Designing a nanobody against a BamE domain protein

A phenylalanine stands at the end of a β-strand, just before a loop that begins with a methionine and a leucine. It marks a hydrophobic patch on the target, an outer membrane protein assembly factor BamE domain-containing protein from Verrucomicrobiota. The binder is a nanobody of 120 residues. All structures and changes in binding described here come from computation, and none has been measured.

Target: MMKAGRLQCVWLALGALLFSCTGERLTPANVDQVTEGMSKKQVESILGPPTSVETKDFMLLKRTTYVYRQSNGTVTVLFKDDKVAAKSSTLPPK

Starting nanobody: EVQLAESGGGLVEPGGSLRLSCAASGRGVSIFEMGWGRQAPGKQRELVATISSSGRTNYVDSVKGRFTISRDNAKNTVYLQMNSLKPEDTAVYYCNALYFDERAEVGGSWGQGTQVTVSS

Predicted structure:
């Protein structure tokens, strides 16, 4: 069943179709599942790959952020080392 | 934009104590990490202490047991209690914060600094 035409993500690689729809996994419910201490891989398994990965400085320390940007909002997950330390979302409620 | 205002610096004798305060202000921001750095004359700025919104702290080894960082989340204010001060603690102390703005983007701010001088 391929009735996913609007946000359908298709991937052509070596003659195969792969798909990834980050927008479909970026929901308020999934954002709520992201909790302190999760690894970057765990966050990606819940939310999908980020739109961008940024580095921020704090007290000469490096903080990595995953930024998920969509037309209806932004979600940012901040990591200390490889662990979620904080998140923020402007996604509208469900 | 978050603005940070440090206070509490001054001149103190070795062995004395000071308490620094840093009040953060800004509309529509959520501050998740605050801390203190310091810069002595002719040296690079260094980390002193950090505290997360959940209260987790971290200290550089040279101040462990002497300095205590704390925060009041309702006031967006961080404190640094400095005891058993030594001349090598002389520096300008800077407050730093990481925050989410209203667009869920991460920003960072440093204060203007407050001078701490430990001298007999």
């Amino acid at each position: 069943m391929m009735k996913a035409g609007r946000l359908q993500c298709v991937w052509l690689a070596l003659g195969a179709l792969l798909f990834s729809c980050t927008g479909e996994r970026l929901t308020p419910a999934n954002v709520d599942q992201v909790t302190e201490g999760m690894s970057k891989k765990q966050v990606e398994s819940i939310l999908g790959p980020p739109t961008s990965v940024e580095t921020k400085d704090f007290m000469l320390l490096k903080r990595t952020t995953y930024v998920y940007r969509q037309s209806n909002g932004t979600v940012t997950v901040l990591f200390k080392d490889d662990k979620v330390a904080a998140k923020s979302s402007t996604l509208p409620p469900k | 934009e978050v603005q940070l205002a440090e206070s509490g610096g001054g001149l103190v004798e070795p062995g004395g104590s000071l308490r620094l305060s840093c009040a953060a202000s800004g509309r529509g921001v959520s501050i998740f990490e605050m801390g203190w750095g310091r810069q002595a004359p002719g040296k690079q700025r260094e980390l002193v202490a950090t505290i997360s919104s959940s209260g987790r702290t971290n200290y550089v080894d040279s101040v462990k047991g002497r300095f205590t960082i704390s925060r009041d989340n309702a006031k967006n204010t961080v404190y640094l209690q400095m005891n058993s001060l030594k001349p090598e603690d002389t520096a300008v102390y800077y407050c730093n914060a990481l925050y989410f703005d209203e667009r869920a983007e991460v920003g960072g701010s440093w204060g203007q600094g407050t001078q701490v001088t430990v001298s007999s």

Residues are numbered sequentially along each chain, without an antibody numbering scheme. The phenylalanine is target F58, followed by M59 and L60. Other strands of the target present T76, L78 and the run from A85 to S89, while E36, R63 and K80 supply charges. Swaps are always in the nanobody. Each mutant is built from and compared with the reference, the best design so far, which is initially the starting nanobody.

1. F32N/G35E is predicted to bind more weakly. Both positions lie in CDR1. F32 rests against target L78 and A86, which the smaller, polar asparagine only grazes. E35 reaches target F58 and M59, but brings a carboxylate to a nonpolar surface, and nanobody L47 loses its contact with M59. Either swap could be responsible, and neither is kept.

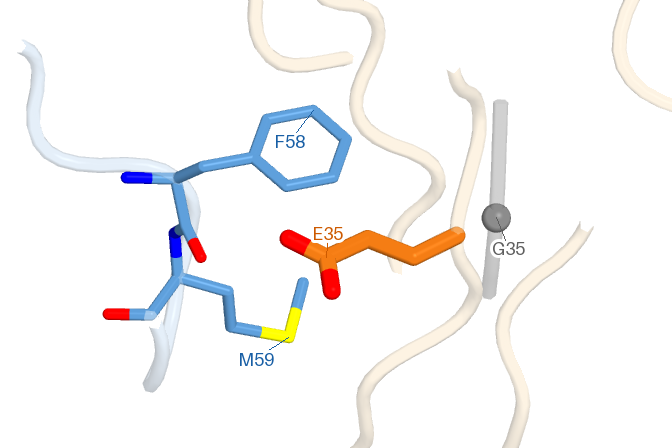
G35E beside target F58 and M59, with the old side chain in gray, the new one in orange and target residues in blue. Throughout, dashed lines are the polar contacts of just the one model drawn; the text counts only contacts that most of the models share.

2. With L98A/R103P, both in CDR3, the modelled interface deteriorates. Leucine spans target F58 and R63, whereas alanine reaches only F58. P103 settles against target T90, but the nanobody shifts, and its E33, T50 and N96 all come away from F58. A shorter side chain and a stiffer loop may each disturb the fit.

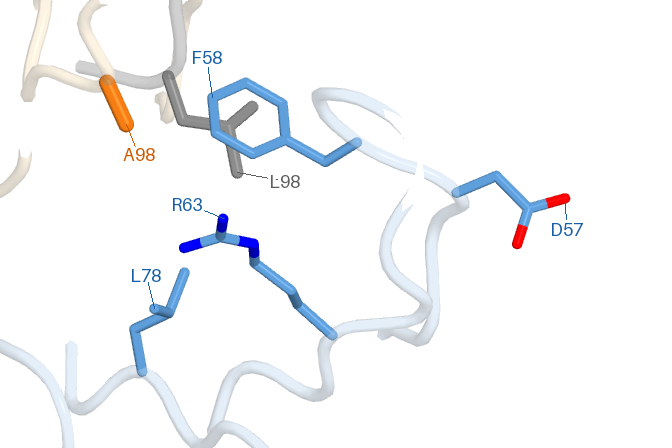
L98A with target D57, F58, R63 and L78.

3. E33P/F100I has a strongly negative predicted effect. In CDR1, proline keeps the contact with target F58 but cannot form the glutamate's salt bridges to target R63 and K80. In CDR3, the F100 ring lies across target T76, A86, K87 and S88, while isoleucine retains only S88. Charge pairing and packing are lost together, so their costs cannot be separated.

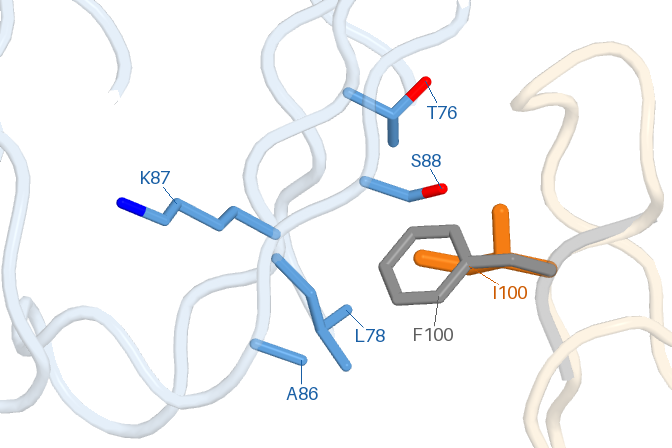
F100I with target T76, L78, A86, K87 and S88.

4. S53R/G108E is predicted to bind more tightly and becomes the reference. Position 53, in CDR2, has no lasting contact as either residue. In CDR3, E108 packs against target F58 and hydrogen-bonds to the backbone of target M59, where glycine offered nothing. Nanobody E33 moves from F58 to M59 and loses its salt bridge to K80. The new backbone bond is a plausible source of the gain, although the swaps are not tested apart.

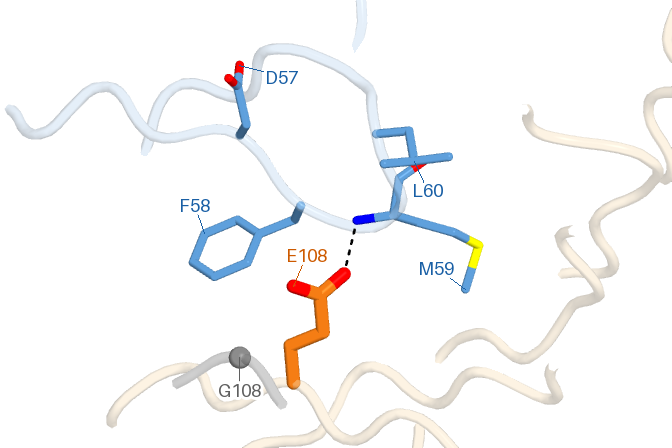
G108E with target D57, F58, M59 and L60.

5. G35V/F100W is much less likely to bind, by the model. V35 in CDR1 adds packing on target F58, and W100 in CDR3 covers the same target residues as phenylalanine. However, the nanobody's framework residues R45 and L47 lose target L60 and L61, respectively. Extra bulk may alter how the nanobody sits, but the contacts hardly explain so large a decline.

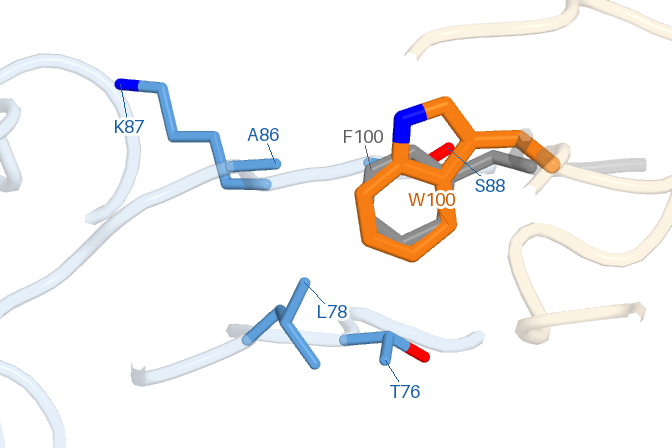
F100W with target T76, L78, A86, K87 and S88.

6. For A104G/E108Y, in CDR3, the predicted effect is strongly negative. A104 packs against target T74 and S88, and its backbone hydrogen-bonds to target T76. Glycine loses this bond, perhaps because it makes the loop more flexible. Y108 still meets target F58 but gives up the bond to the M59 backbone, and nanobody E33, T50 and N96 also leave M59.

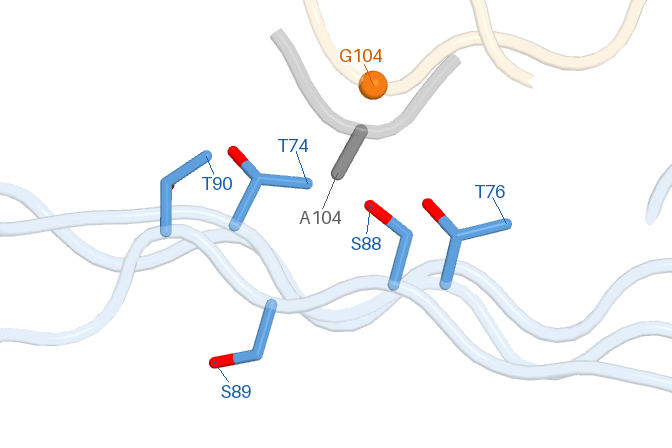
A104G with target T74, T76, S88, S89 and T90.

7. The CDR3 mutant L98I/E105G/E108S is predicted to bind much more weakly. The nanobody changes position, and I98 contacts target K56, F58, R63 and L78 but no longer M59. G105 removes a salt bridge to target R69, and the short S108 bonds to the backbone of target D57 instead of M59. Touching more residues at one position does not ensure a better overall fit.

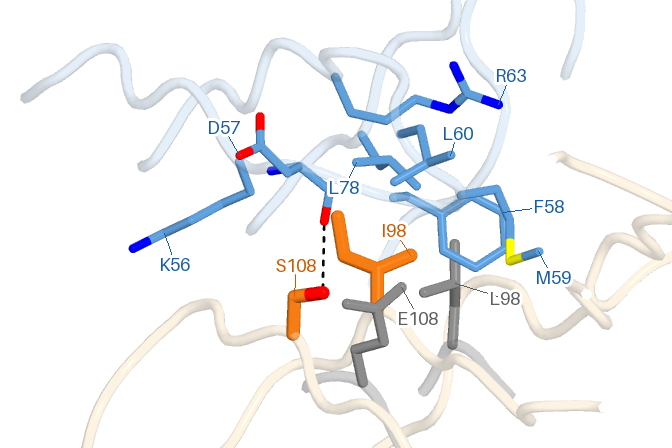
L98I and E108S with target K56, D57, F58, M59, L60, R63 and L78.

8. R56Y/A97N/F100E is far less likely to bind, by the model. No reliable placement of the nanobody emerges, so only the old contacts can be read. R56 in CDR2 forms a salt bridge with target E36, which tyrosine cannot reproduce. In CDR3, A97 just brushes target M59, and F100 provides broad packing that a charged glutamate would probably replace poorly.

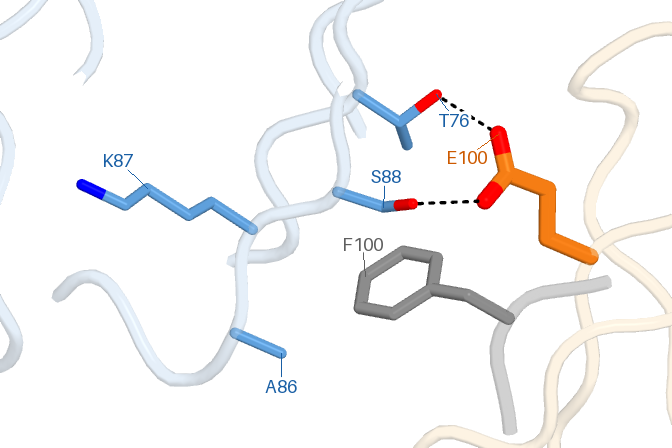
F100E with target T76, A86, K87 and S88.

9. With S52L/D101N the modelled interface improves, and this mutant becomes the reference. S52 in CDR2 scarcely reaches target E36, whereas the longer leucine packs against both E36 and A85. Target K80 regains its salt bridge with nanobody E33 and adds a hydrogen bond with nanobody T50. Position 101 in CDR3 makes no stable contact either way, though the removal of its charge could still contribute.

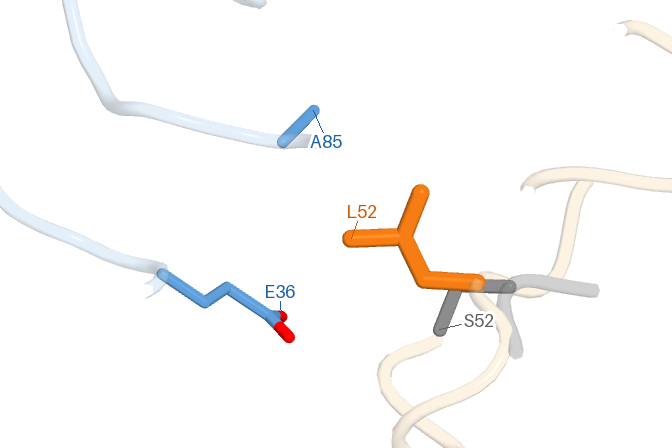
S52L with target E36 and A85.

10. N58M/L98F has a negative predicted effect. Nanobody position 58, in CDR2, merely trades a glancing contact with target K80 for one with L61. In CDR3, F98 keeps target F58 but exchanges M59 for R63, and nanobody E33 and T50 also lose M59. Alanine, isoleucine and phenylalanine at 98 have each appeared in poorer mutants, suggesting that leucine's shape matters beyond its hydrophobicity.

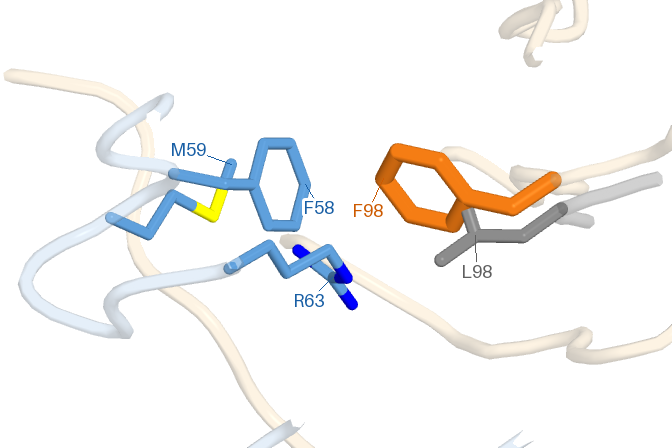
L98F with target F58, M59 and R63.

11. E33H/T50R/F100W is predicted to bind far more weakly. H33 in CDR1 gains a hydrogen bond to the backbone of target A85 but forfeits the salt bridges to R63 and K80. R50 in CDR2 replaces the hydrogen bond to K80 with a positive charge near those same basic residues, which is probably repulsive. In CDR3, W100 keeps its packing and bonds to the backbone of target K87, without rescuing the mutant.

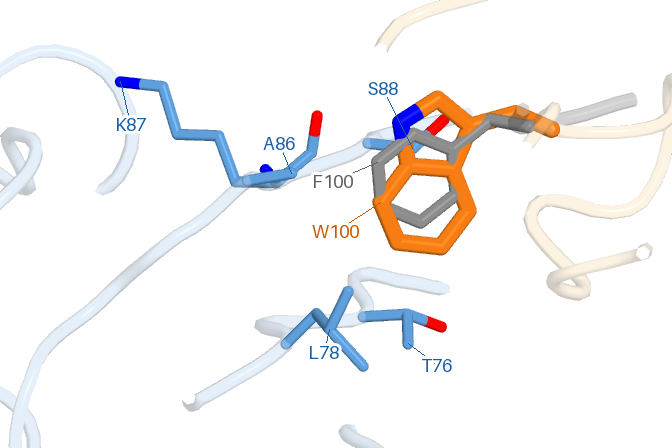
F100W with target T76, L78, A86, K87 and S88.

12. The modelled interface deteriorates sharply with F32M/A104G/E108Y. M32 in CDR1 holds target A86 but loses L78. In CDR3, G104 again lacks the bond to target T76, and Y108 spreads over target K56, F58 and R63 without bonding to M59. As in mutant 6, tyrosine's packing appears unable to offset the missing hydrogen bonds.

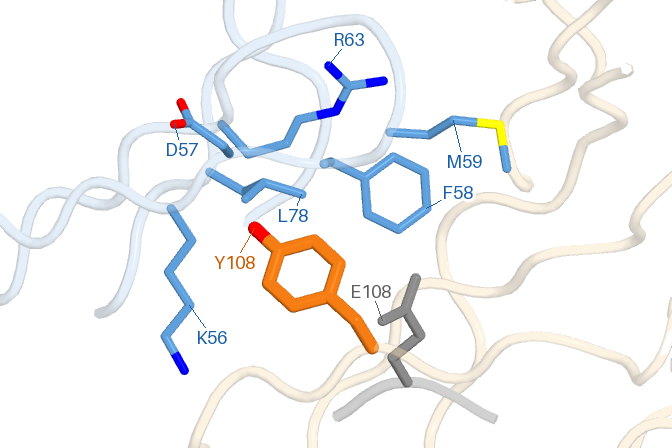
E108Y with target K56, D57, F58, M59, R63 and L78.

13. S54A/F100I is much less likely to bind, by the model. Alanine in CDR2 lacks the hydroxyl through which S54 hydrogen-bonds to target E36. I100 in CDR3 touches target K87 and S88 but leaves T76 and A86. This echoes mutant 3 and suggests that a branched aliphatic side chain covers these strands less well than a flat ring.

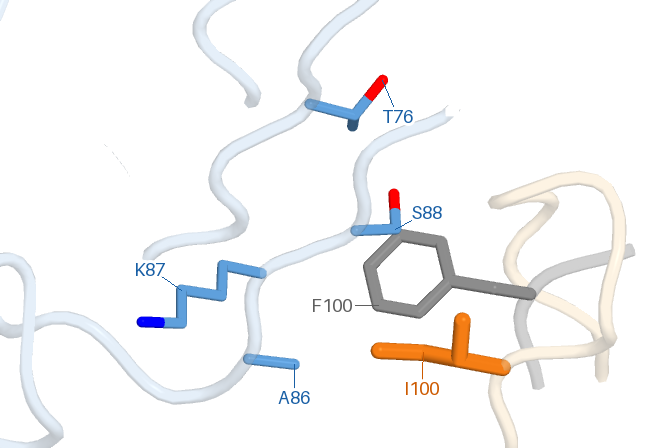
F100I with target T76, A86, K87 and S88.

14. T50V/N96I/F100N gives a large negative predicted effect. Valine in CDR2 resembles threonine in shape but cannot hydrogen-bond to target K80, and it draws back from M59. In CDR3, I96 preserves the packing on target M59, while the small, polar N100 reaches only S88. The salt bridge between nanobody R56 and target E36 also disappears.

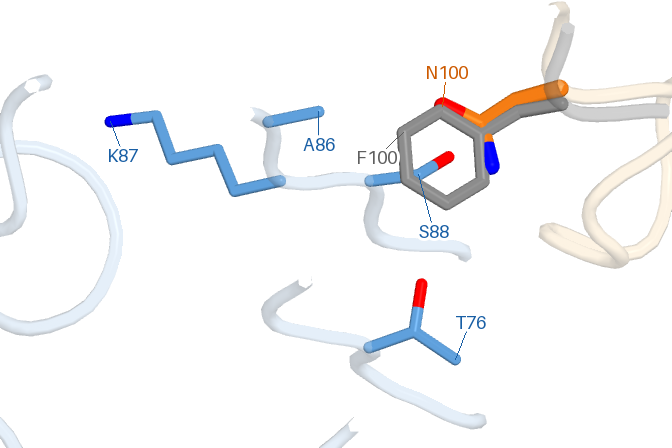
F100N with target T76, A86, K87 and S88.

15. E102K/R103K leaves predicted binding essentially unchanged, and the reference stands. Before and after the swaps, both CDR3 positions only skim target T90, with 103 also near T74. Even a charge reversal is tolerated, presumably because these side chains lie at the edge of the interface.

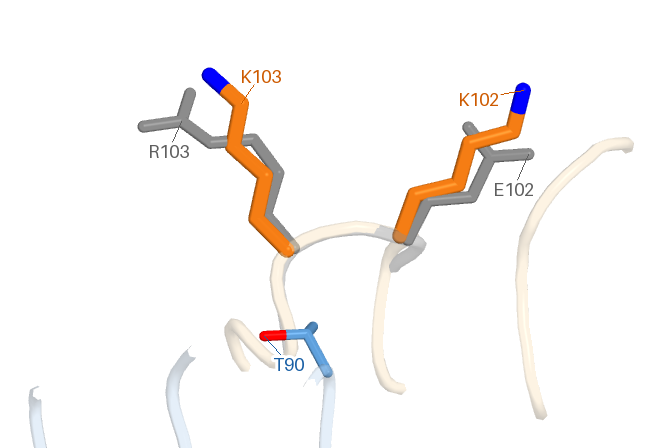
E102K and R103K with target T90.

16. F32L/S54V is predicted to bind more weakly. L32 in CDR1 keeps target A86 but, like asparagine and methionine before it, fails to pack against L78. V54 in CDR2 cannot hydrogen-bond to target E36, and the bond between nanobody T50 and target K80 is lost as well. Hydrophobic character alone seems insufficient at either position.

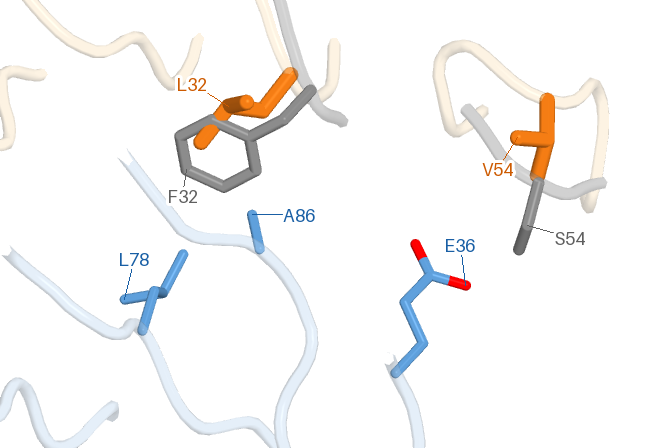
F32L and S54V with target E36, L78 and A86.

17. For S30Y/N58G/V106P the predicted effect is positive, making it the new reference. Position 30 in CDR1 has no persistent contact before or after, and G58 in CDR2 drops a faint one with target K80. P106 in CDR3 keeps target F58 but loses L78. The contacts do not explain the gain. Proline might steady the loop, but either of the other swaps could matter as much.

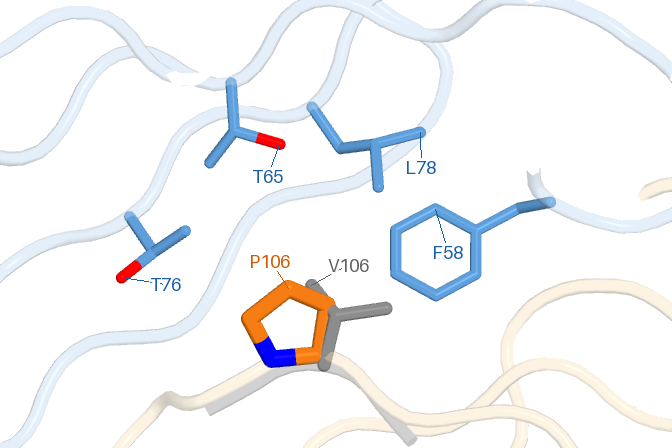
V106P with target F58, T65, T76 and L78.

18. R53E/G107S is less likely to bind, by the model, and is not kept. Position 53 in CDR2 remains out of steady contact, and S107 in CDR3 grazes target F58 just as glycine does. Nanobody P106 even gains target L78. The contacts give no clear cause, though the charge reversal or the loss of glycine's backbone freedom might contribute.

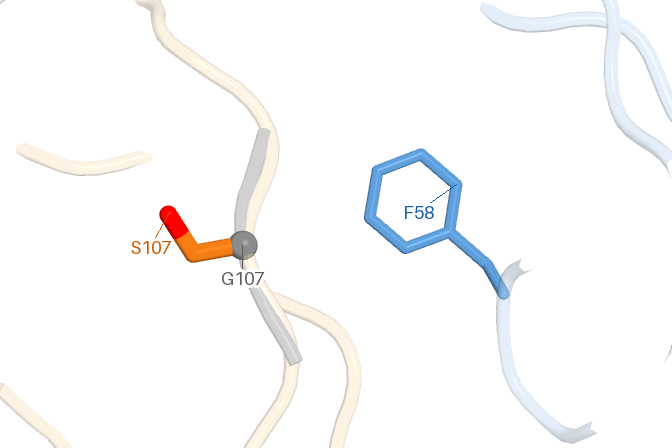
G107S with target F58.

The best design is mutant 17, which carries S30Y/S52L/S53R/N58G/D101N/V106P/G108E. It is predicted to bind much more tightly than the starting nanobody, and its interface is modelled with confidence.

Final nanobody: EVQLAESGGGLVEPGGSLRLSCAASGRGVYIFEMGWGRQAPGKQRELVATILRSGRTGYVDSVKGRFTISRDNAKNTVYLQMNSLKPEDTAVYYCNALYFNERAEPGESWGQGTQVTVSS

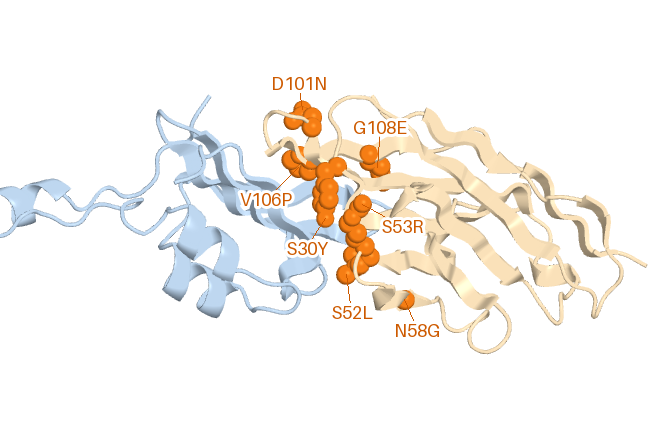
The whole final complex, with the target in pale blue, the nanobody in pale orange and side chains that differ from the start as orange spheres.

Because every mutant combines swaps, the preferences at single positions are inferences. On the hydrophobic patch from target F58 to L61, the predictions favor close packing by L98 and P106, supported by N96 and framework residues R45, L47 and W110. They favor glutamate at 108, which both lies against target F58 and bonds to the M59 backbone. On the neighbouring strands they favor phenylalanine at 32, against target L78 and A86, and at 100, across target T76 and A86 to S88, with alanine at 104 bonding through its backbone to T76.

The target's charges are best met, in these models, by complementary partners. Target R63 and K80 pair with nanobody E33, and K80 also with the hydroxyl of T50. Target E36 takes a hydroxyl at 54, an arginine at 56 and packing from leucine at 52. The predictions disfavor replacing either phenylalanine, even with tryptophan at 100, and they disfavor a side chain at 35, glycine at 104, positive charge near target R63 and K80, and trading hydrogen bonds for bulk. Positions 102 and 103 appear to tolerate lysine.